Mutating a minibinder against a NUDIX domain-containing protein

The target, a NUDIX domain-containing protein: MGAARIPQHALPLQVAAVCYRRRGPAVEFLLVNTNGGGKWTFPKGDPESNLSHGQAAEREAREEAGVSGRIEPRHFCLYIHSKGVFWKPPGVREYVIKAFLLEVEQAEEPHEASRNPTWFSPEETKKTLAKGREVKYAHELQAVVDRALEKIGAAQAAAAP

The starting binder, 68 residues long: MSENYTKEDFEKALKDGKDAIEKALKNGEDADETLFDLVEEFEKKVPDNPYAIYEFFKGLQKFLRAKQ

Predicted complex (target, then binder):
Amino acid sequence: MGAARIPQHALPLQVAAVCYRRRGPAVEFLLVNTNGGGKWTFPKGDPESNLSHGQAAEREAREEAGVSGRIEPRHFCLYIHSKGVFWKPPGVREYVIKAFLLEVEQAEEPHEASRNPTWFSPEETKKTLAKGREVKYAHELQAVVDRALEKIGAAQAAAAP
Amino acid sequence: MSENYTKEDFEKALKDGKDAIEKALKNGEDADETLFDLVEEFEKKVPDNPYAIYEFFKGLQKFLRAKQ
């Protein structure tokens, strides 16, 4: 029975950069603090009409985390994310997020230094993303990490001599 | 321009997408690439409805994972 039904209203769209780097055989992910929320998330924000969604995600990584590099032009995942809103019961708003994979090549001081960009191992990334969130949203974010690891692993295998 | 989209249109698109993924698997093609090609084509039909696009993606992803 559980076929999806057409939603009665569109949720707003945002884009996220899932930023990673290699440390020998290991992979690390970059997270930032949410503004005022005390939670961790991927760099993300609204799309812009003059940028592709991948370009917008790349811009968010640069602005919030001070990182840039090689972004995959095709998103690898979509997920649902919540924000707290003060004016609306039950106090949350949902967004659909397109996630793009970005291999970090350069790092500098972010425009939004208060976002506290920090690197985590894959397991610490999943734990950190889950902290302070309802289970369904934590699971969405953890699935993004798992999917990212699959894509990173596939790209590594394809590039091997 | 966005197009009007019914529940029946969504269900047909999802069924057709599952059939395409199954065909890609049978032919030894990259089913993951096929999945995202389908999501991109679906997005062109409902660009103003990100939640429908998300549901389409999740439906295809669940199907593909069940086949692997």

The site centres on target strands bearing Phe76, Leu78, Ile80 and Val96, bordered by the charged Arg74, Lys98, Glu140, Arg147 and Lys151. The binder's second helix brings Phe36 and several acidic side chains to this surface, and its third brings Pro50, Tyr51, Tyr54 and Phe57.

All structures and outcomes here are computed, not measured. Each mutant is made from and compared with the reference, the best design so far.

Q: What does Phe36His do in the binder's second helix?

A: It is predicted to be harmless, with no real gain, so the starting design remains the reference. Phenylalanine rests against target Arg74, His75 and Phe76. Histidine keeps the Phe76 contact and hydrogen-bonds to the target's His75 backbone and Arg147, perhaps offsetting the lost packing.

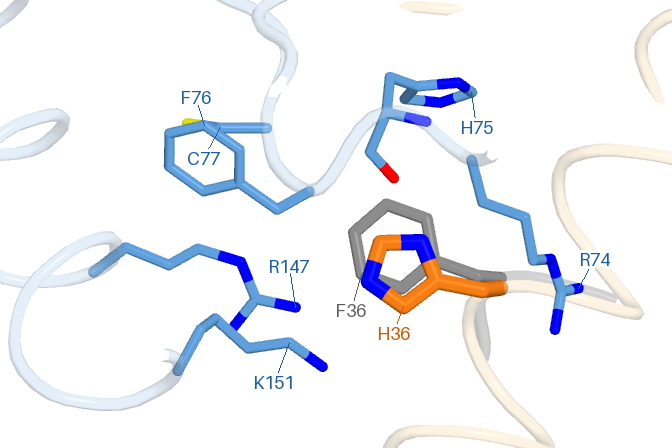
Phe36His, with the old side chain gray, the new one orange and target residues, including Arg74, His75, Phe76 and Arg147, blue. The close-ups each come from a single predicted structure, whose polar contacts are dashed; only those that persist from model to model count as bonds in the text.

Q: How does Glu43Asp fare, further along that helix?

A: It comes out behind in the prediction. Both acids form a salt bridge with target Lys98, and binder Phe36 even gains contact with target Arg147. The shorter side chain may pair less comfortably, but the contacts show no clear cause.

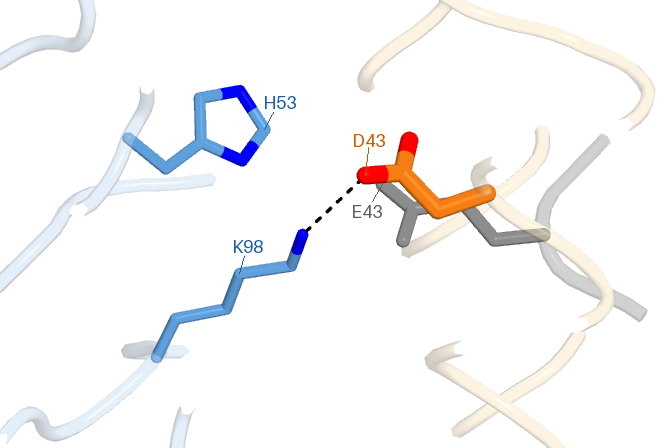
Glu43Asp beside target His53 and Lys98.

Q: What happens when the second helix takes Asp37Glu and Glu43Lys together?

A: The pair is predicted to weaken binding greatly. In the reference, these positions form salt bridges with target Arg74 and Lys98 respectively, while the mutant cannot be placed reliably. Repulsion between the new lysine and target Lys98 is plausible, though neither mutation is isolated.

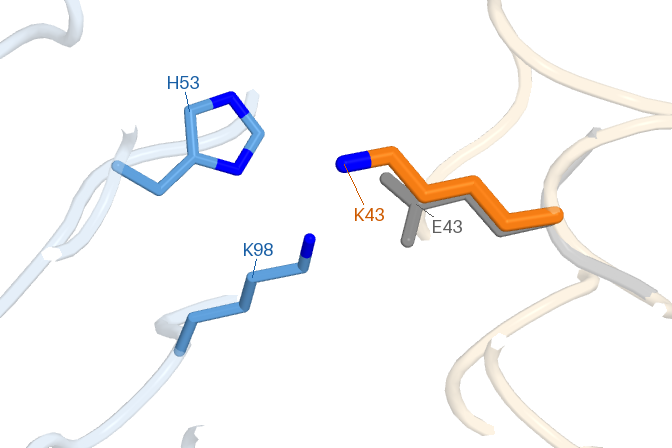
Glu43Lys near target His53 and Lys98, with the mutant laid onto the reference pose.

Q: What about Glu43Gln alone?

A: This mutant falls far behind in the prediction and has no dependable bound position. Glutamine has about the reach of glutamate but lacks its charge. Taken with Glu43Asp, this suggests that pairing with target Lys98 calls for both charge and length.

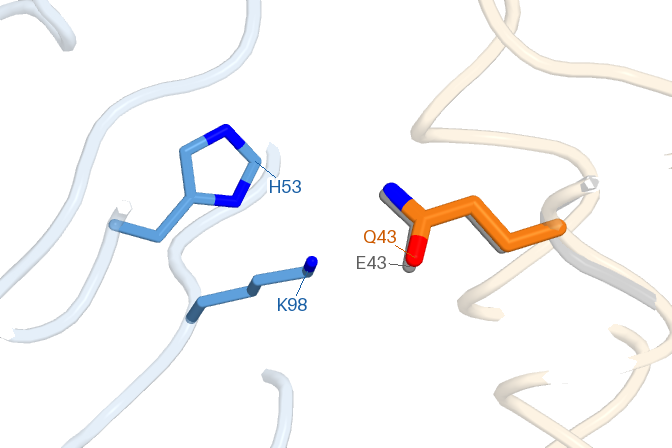
Glu43Gln overlaid on the reference pose, with target His53 and Lys98.

Q: How do Asp37Lys and Glu40Lys, both in the second helix, affect the design?

A: Together they are predicted to be harmful. Both original acids pair with target Arg74, and the mutant's placement is uncertain. Two lysines probably turn attraction to that arginine into repulsion, although their separate shares are unknown.

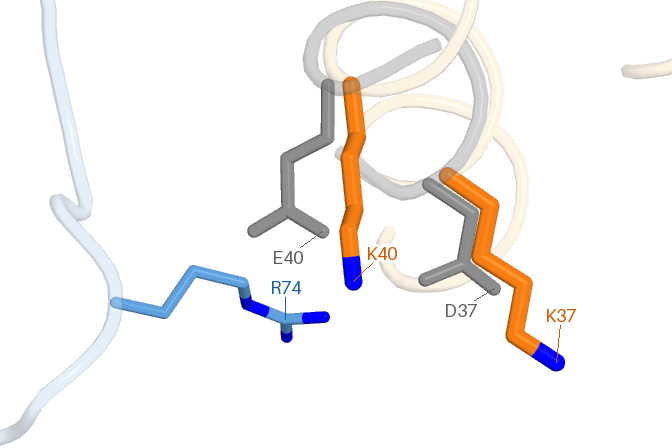
Asp37Lys and Glu40Lys around target Arg74.

Q: What follows from Gln61Glu in the third helix?

A: It is predicted to strengthen binding and becomes the reference. Glutamine only grazes target Arg147, whereas glutamate forms a salt bridge with it. Binder Phe36 and Phe57 also settle against that arginine, while binder Phe10 leaves target Ala4. The added charge pairing likely drives the gain.

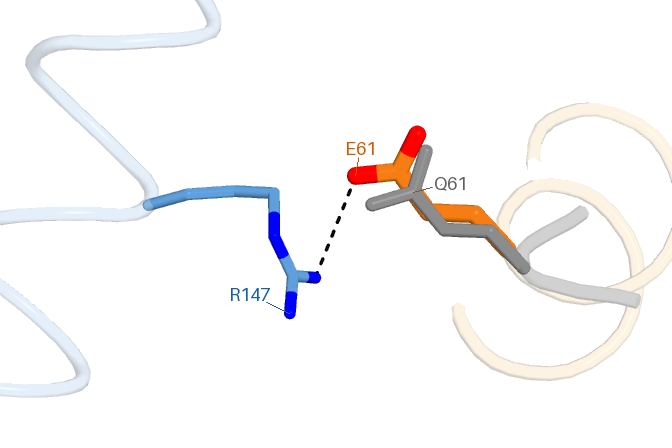
Gln61Glu with target Arg147.

Q: And Glu61Lys at the same position?

A: The prediction puts it far behind. The bridge to target Arg147 disappears, as does binder Phe57's contact with that residue. Lysine pairs with target Glu140 instead, which apparently cannot make up for bringing positive charge near the arginine.

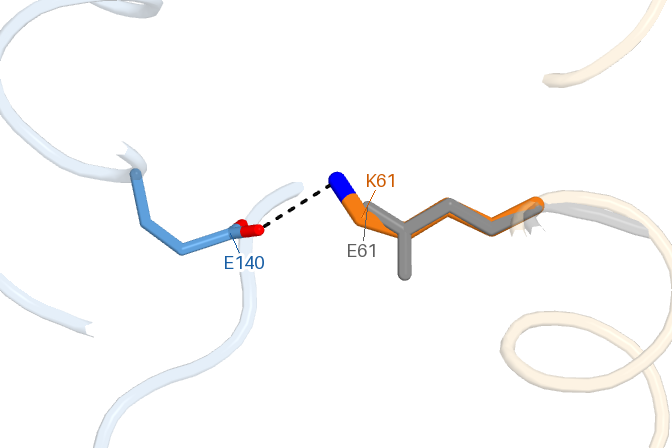
Glu61Lys with target Glu140, the old binder laid onto the new pose.

Q: What does Tyr54Asn do in the third helix?

A: It is predicted to weaken binding. Tyrosine lies across target Leu78, Tyr79, Ile80, Val96 and Glu140, hydrogen-bonding to the last. The smaller asparagine reaches only Leu78, Ile80 and Val96. Binder Lys58 picks up a salt bridge to target Glu140, but this seems a poor substitute for the ring and its hydroxyl.

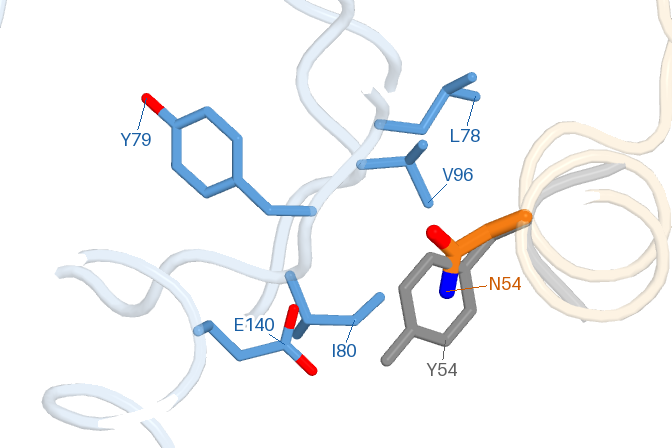
Tyr54Asn among target Leu78, Tyr79, Ile80, Val96 and Glu140.

Q: How does the second helix respond to Glu40Gly?

A: The mutant comes out level in the prediction, and the reference keeps glutamate. Glycine gives up the salt bridge to target Arg74 and makes no lasting contact. Binder Asp37 also pairs with that arginine, which may make this acid dispensable.

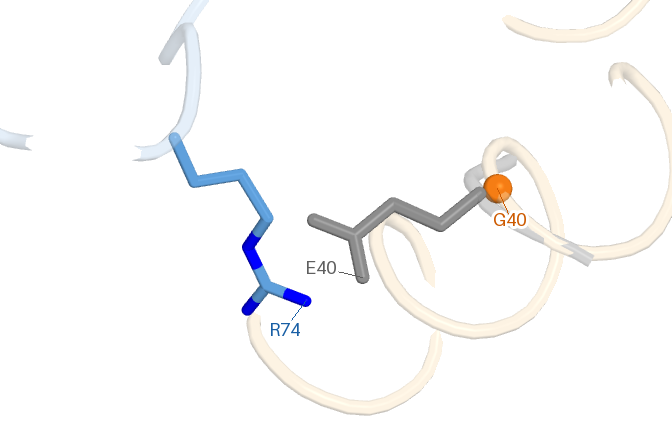
Glu40Gly beside target Arg74.

Q: What comes of Glu33Tyr in the second helix with Pro50Gly in the third?

A: The combination is predicted to be very harmful. In the reference, Glu33 only brushes target Arg74 and Pro50 sits against target Leu13 and Val96. No trustworthy pose emerges for the mutant. Glycine could remove packing and loosen the helix, but the tyrosine may also contribute.

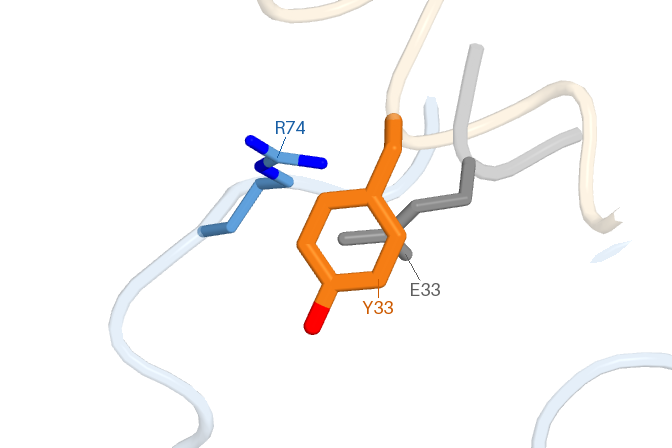
Glu33Tyr near target Arg74, with the mutant laid onto the reference pose.

Q: What about Tyr5Phe, in the binder's opening loop, together with Glu61Ile?

A: Predicted binding is much weaker, and the mutant's position is unresolved. In the reference, Tyr5 touches target Ile6 and their backbones share a hydrogen bond, both of which phenylalanine could preserve. Isoleucine cannot form Glu61's bridge to target Arg147, making it a suspect, but the two effects cannot be separated.

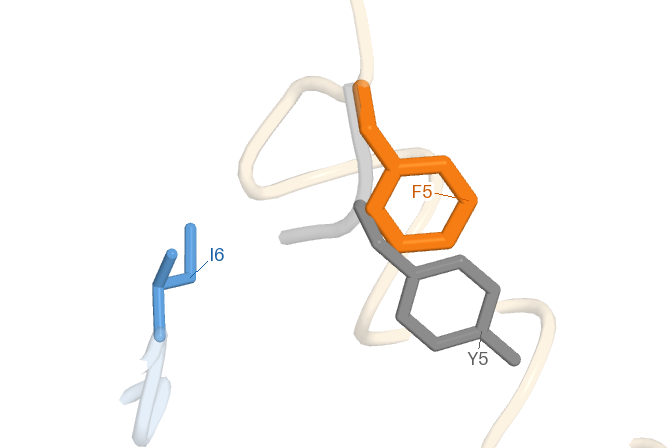
Tyr5Phe next to target Ile6.

Q: How does Phe36Ile fare in the second helix?

A: It comes out ahead in the prediction and joins Gln61Glu in the reference. Isoleucine keeps the contacts with target Arg74, His75 and Phe76 but not Arg147, and binder Glu61 loses its bridge to that same residue. A compact, branched side chain may fit better here, though the contacts alone do not explain the gain.

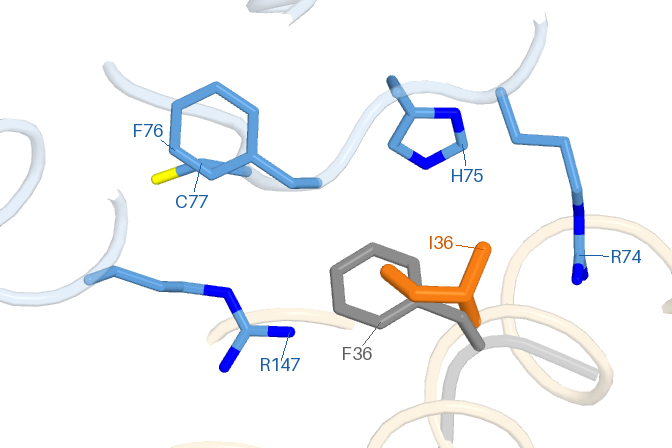
Phe36Ile with target Arg74, His75, Phe76, Cys77 and Arg147.

Q: What does Ile36His then do?

A: It is predicted to be harmful. Histidine touches the same three target residues and hydrogen-bonds to the backbone of Phe76. Target Arg147 regains its bridge with binder Glu61, but loses binder Phe57 and lies near the like-charged binder Arg65. The result fits histidine's earlier tie with phenylalanine, and suggests that nonpolar fit matters more here than a hydrogen bond.

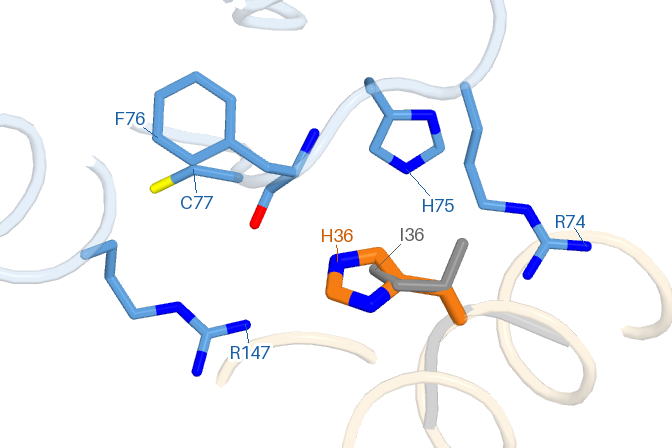
Ile36His with target Arg74, His75, Phe76 and Arg147, the old binder laid onto the new pose.

Q: What happens with Ser2Gly in the opening loop and Glu55Leu in the third helix?

A: The pair is predicted to be helpful, and both mutations enter the reference. Neither position holds a steady contact with the target before or after, although binder Lys7 newly touches target Ala4. The benefit may be indirect, and neither mutation can be credited alone.

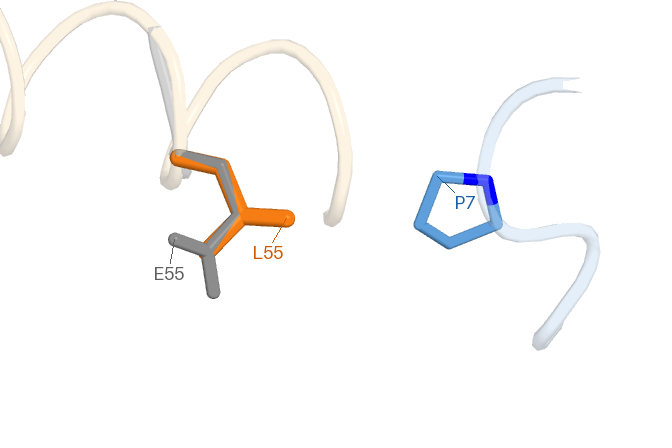
Glu55Leu with target Pro7, the old binder laid onto the new pose.

Q: How about Asp32Glu in the second helix with Asn49Arg in the following loop?

A: This mutant comes out behind in the prediction. Asp32 bridges target Arg147 and Lys151, whereas glutamate keeps only Arg147 and approaches the acidic target Glu150. Asn49 skims target Ile6, Pro7 and His9, whereas arginine lands near target Arg5. Binder Glu61 recovers its bridge to target Arg147, but binder Arg65 and Lys7 lose their links to target Glu150 and Ala4, respectively. Either meeting of like charges could be responsible.

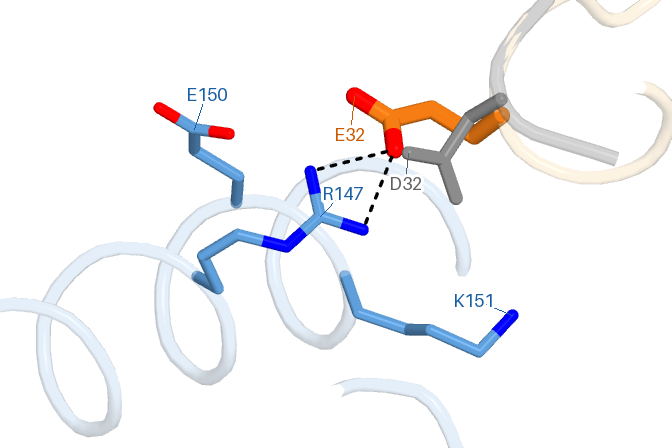
Asp32Glu among target Arg147, Glu150 and Lys151.

Q: What does Lys7Glu do in the first helix?

A: Predicted binding is about unchanged, so the reference stands. Lysine touches target Ala4 and Arg5, with a backbone hydrogen bond to Ala4. Glutamate retains only the packing against Ala4, suggesting that the other contacts add little.

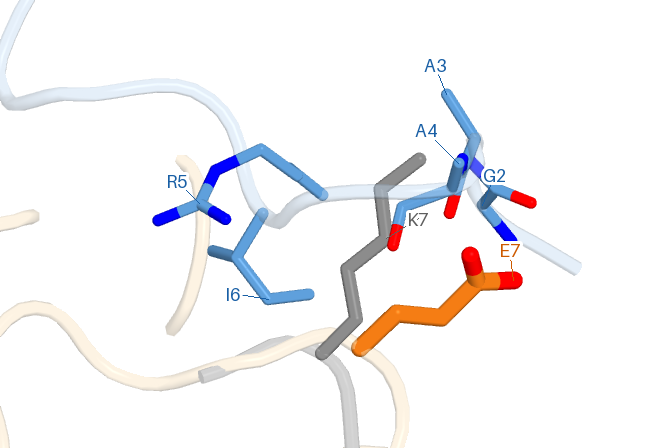
Lys7Glu beside target Ala3, Ala4, Arg5 and Ile6.

The best design carries Ser2Gly, Phe36Ile, Glu55Leu and Gln61Glu. It comes out far ahead of the start in the prediction, with a confidently modelled interface.

Its sequence: MGENYTKEDFEKALKDGKDAIEKALKNGEDADETLIDLVEEFEKKVPDNPYAIYLFFKGLEKFLRAKQ

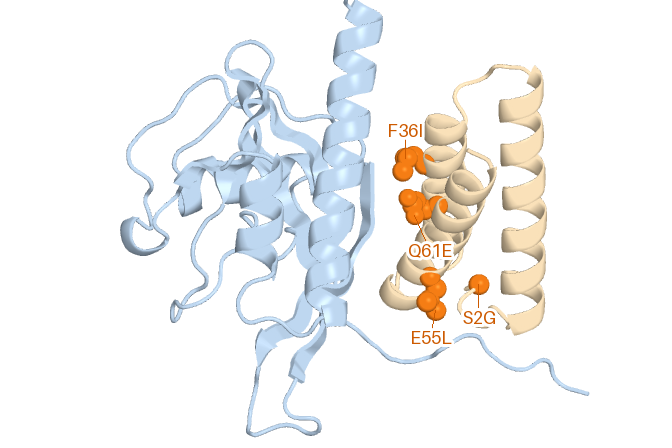
The final complex, with the target pale blue, the binder pale orange and side chains that differ from the start as orange spheres.

Against this target, the predictions favor a nonpolar centre edged with acids. Binder Pro50, Tyr51, Tyr54 and Phe57 cover the target's strands and a nearby loop, with tyrosine preferred over asparagine at 54. At binder position 36, isoleucine is favored over phenylalanine and histidine.

At the edge, the predictions favor glutamate at binder position 43, facing target Lys98, and at 61, although its bridge to target Arg147 is absent from the best design. Binder Asp32 pairs with target Arg147 and Lys151, binder Glu33 and Asp37 with target Arg74, and binder Arg65 with target Glu150. Binder positions 7 and 40 tolerate the single mutations tried. The predictions argue against shortening or neutralizing Glu43, placing lysine at 61 and, less certainly, bringing other positive charges toward the target's basic residues.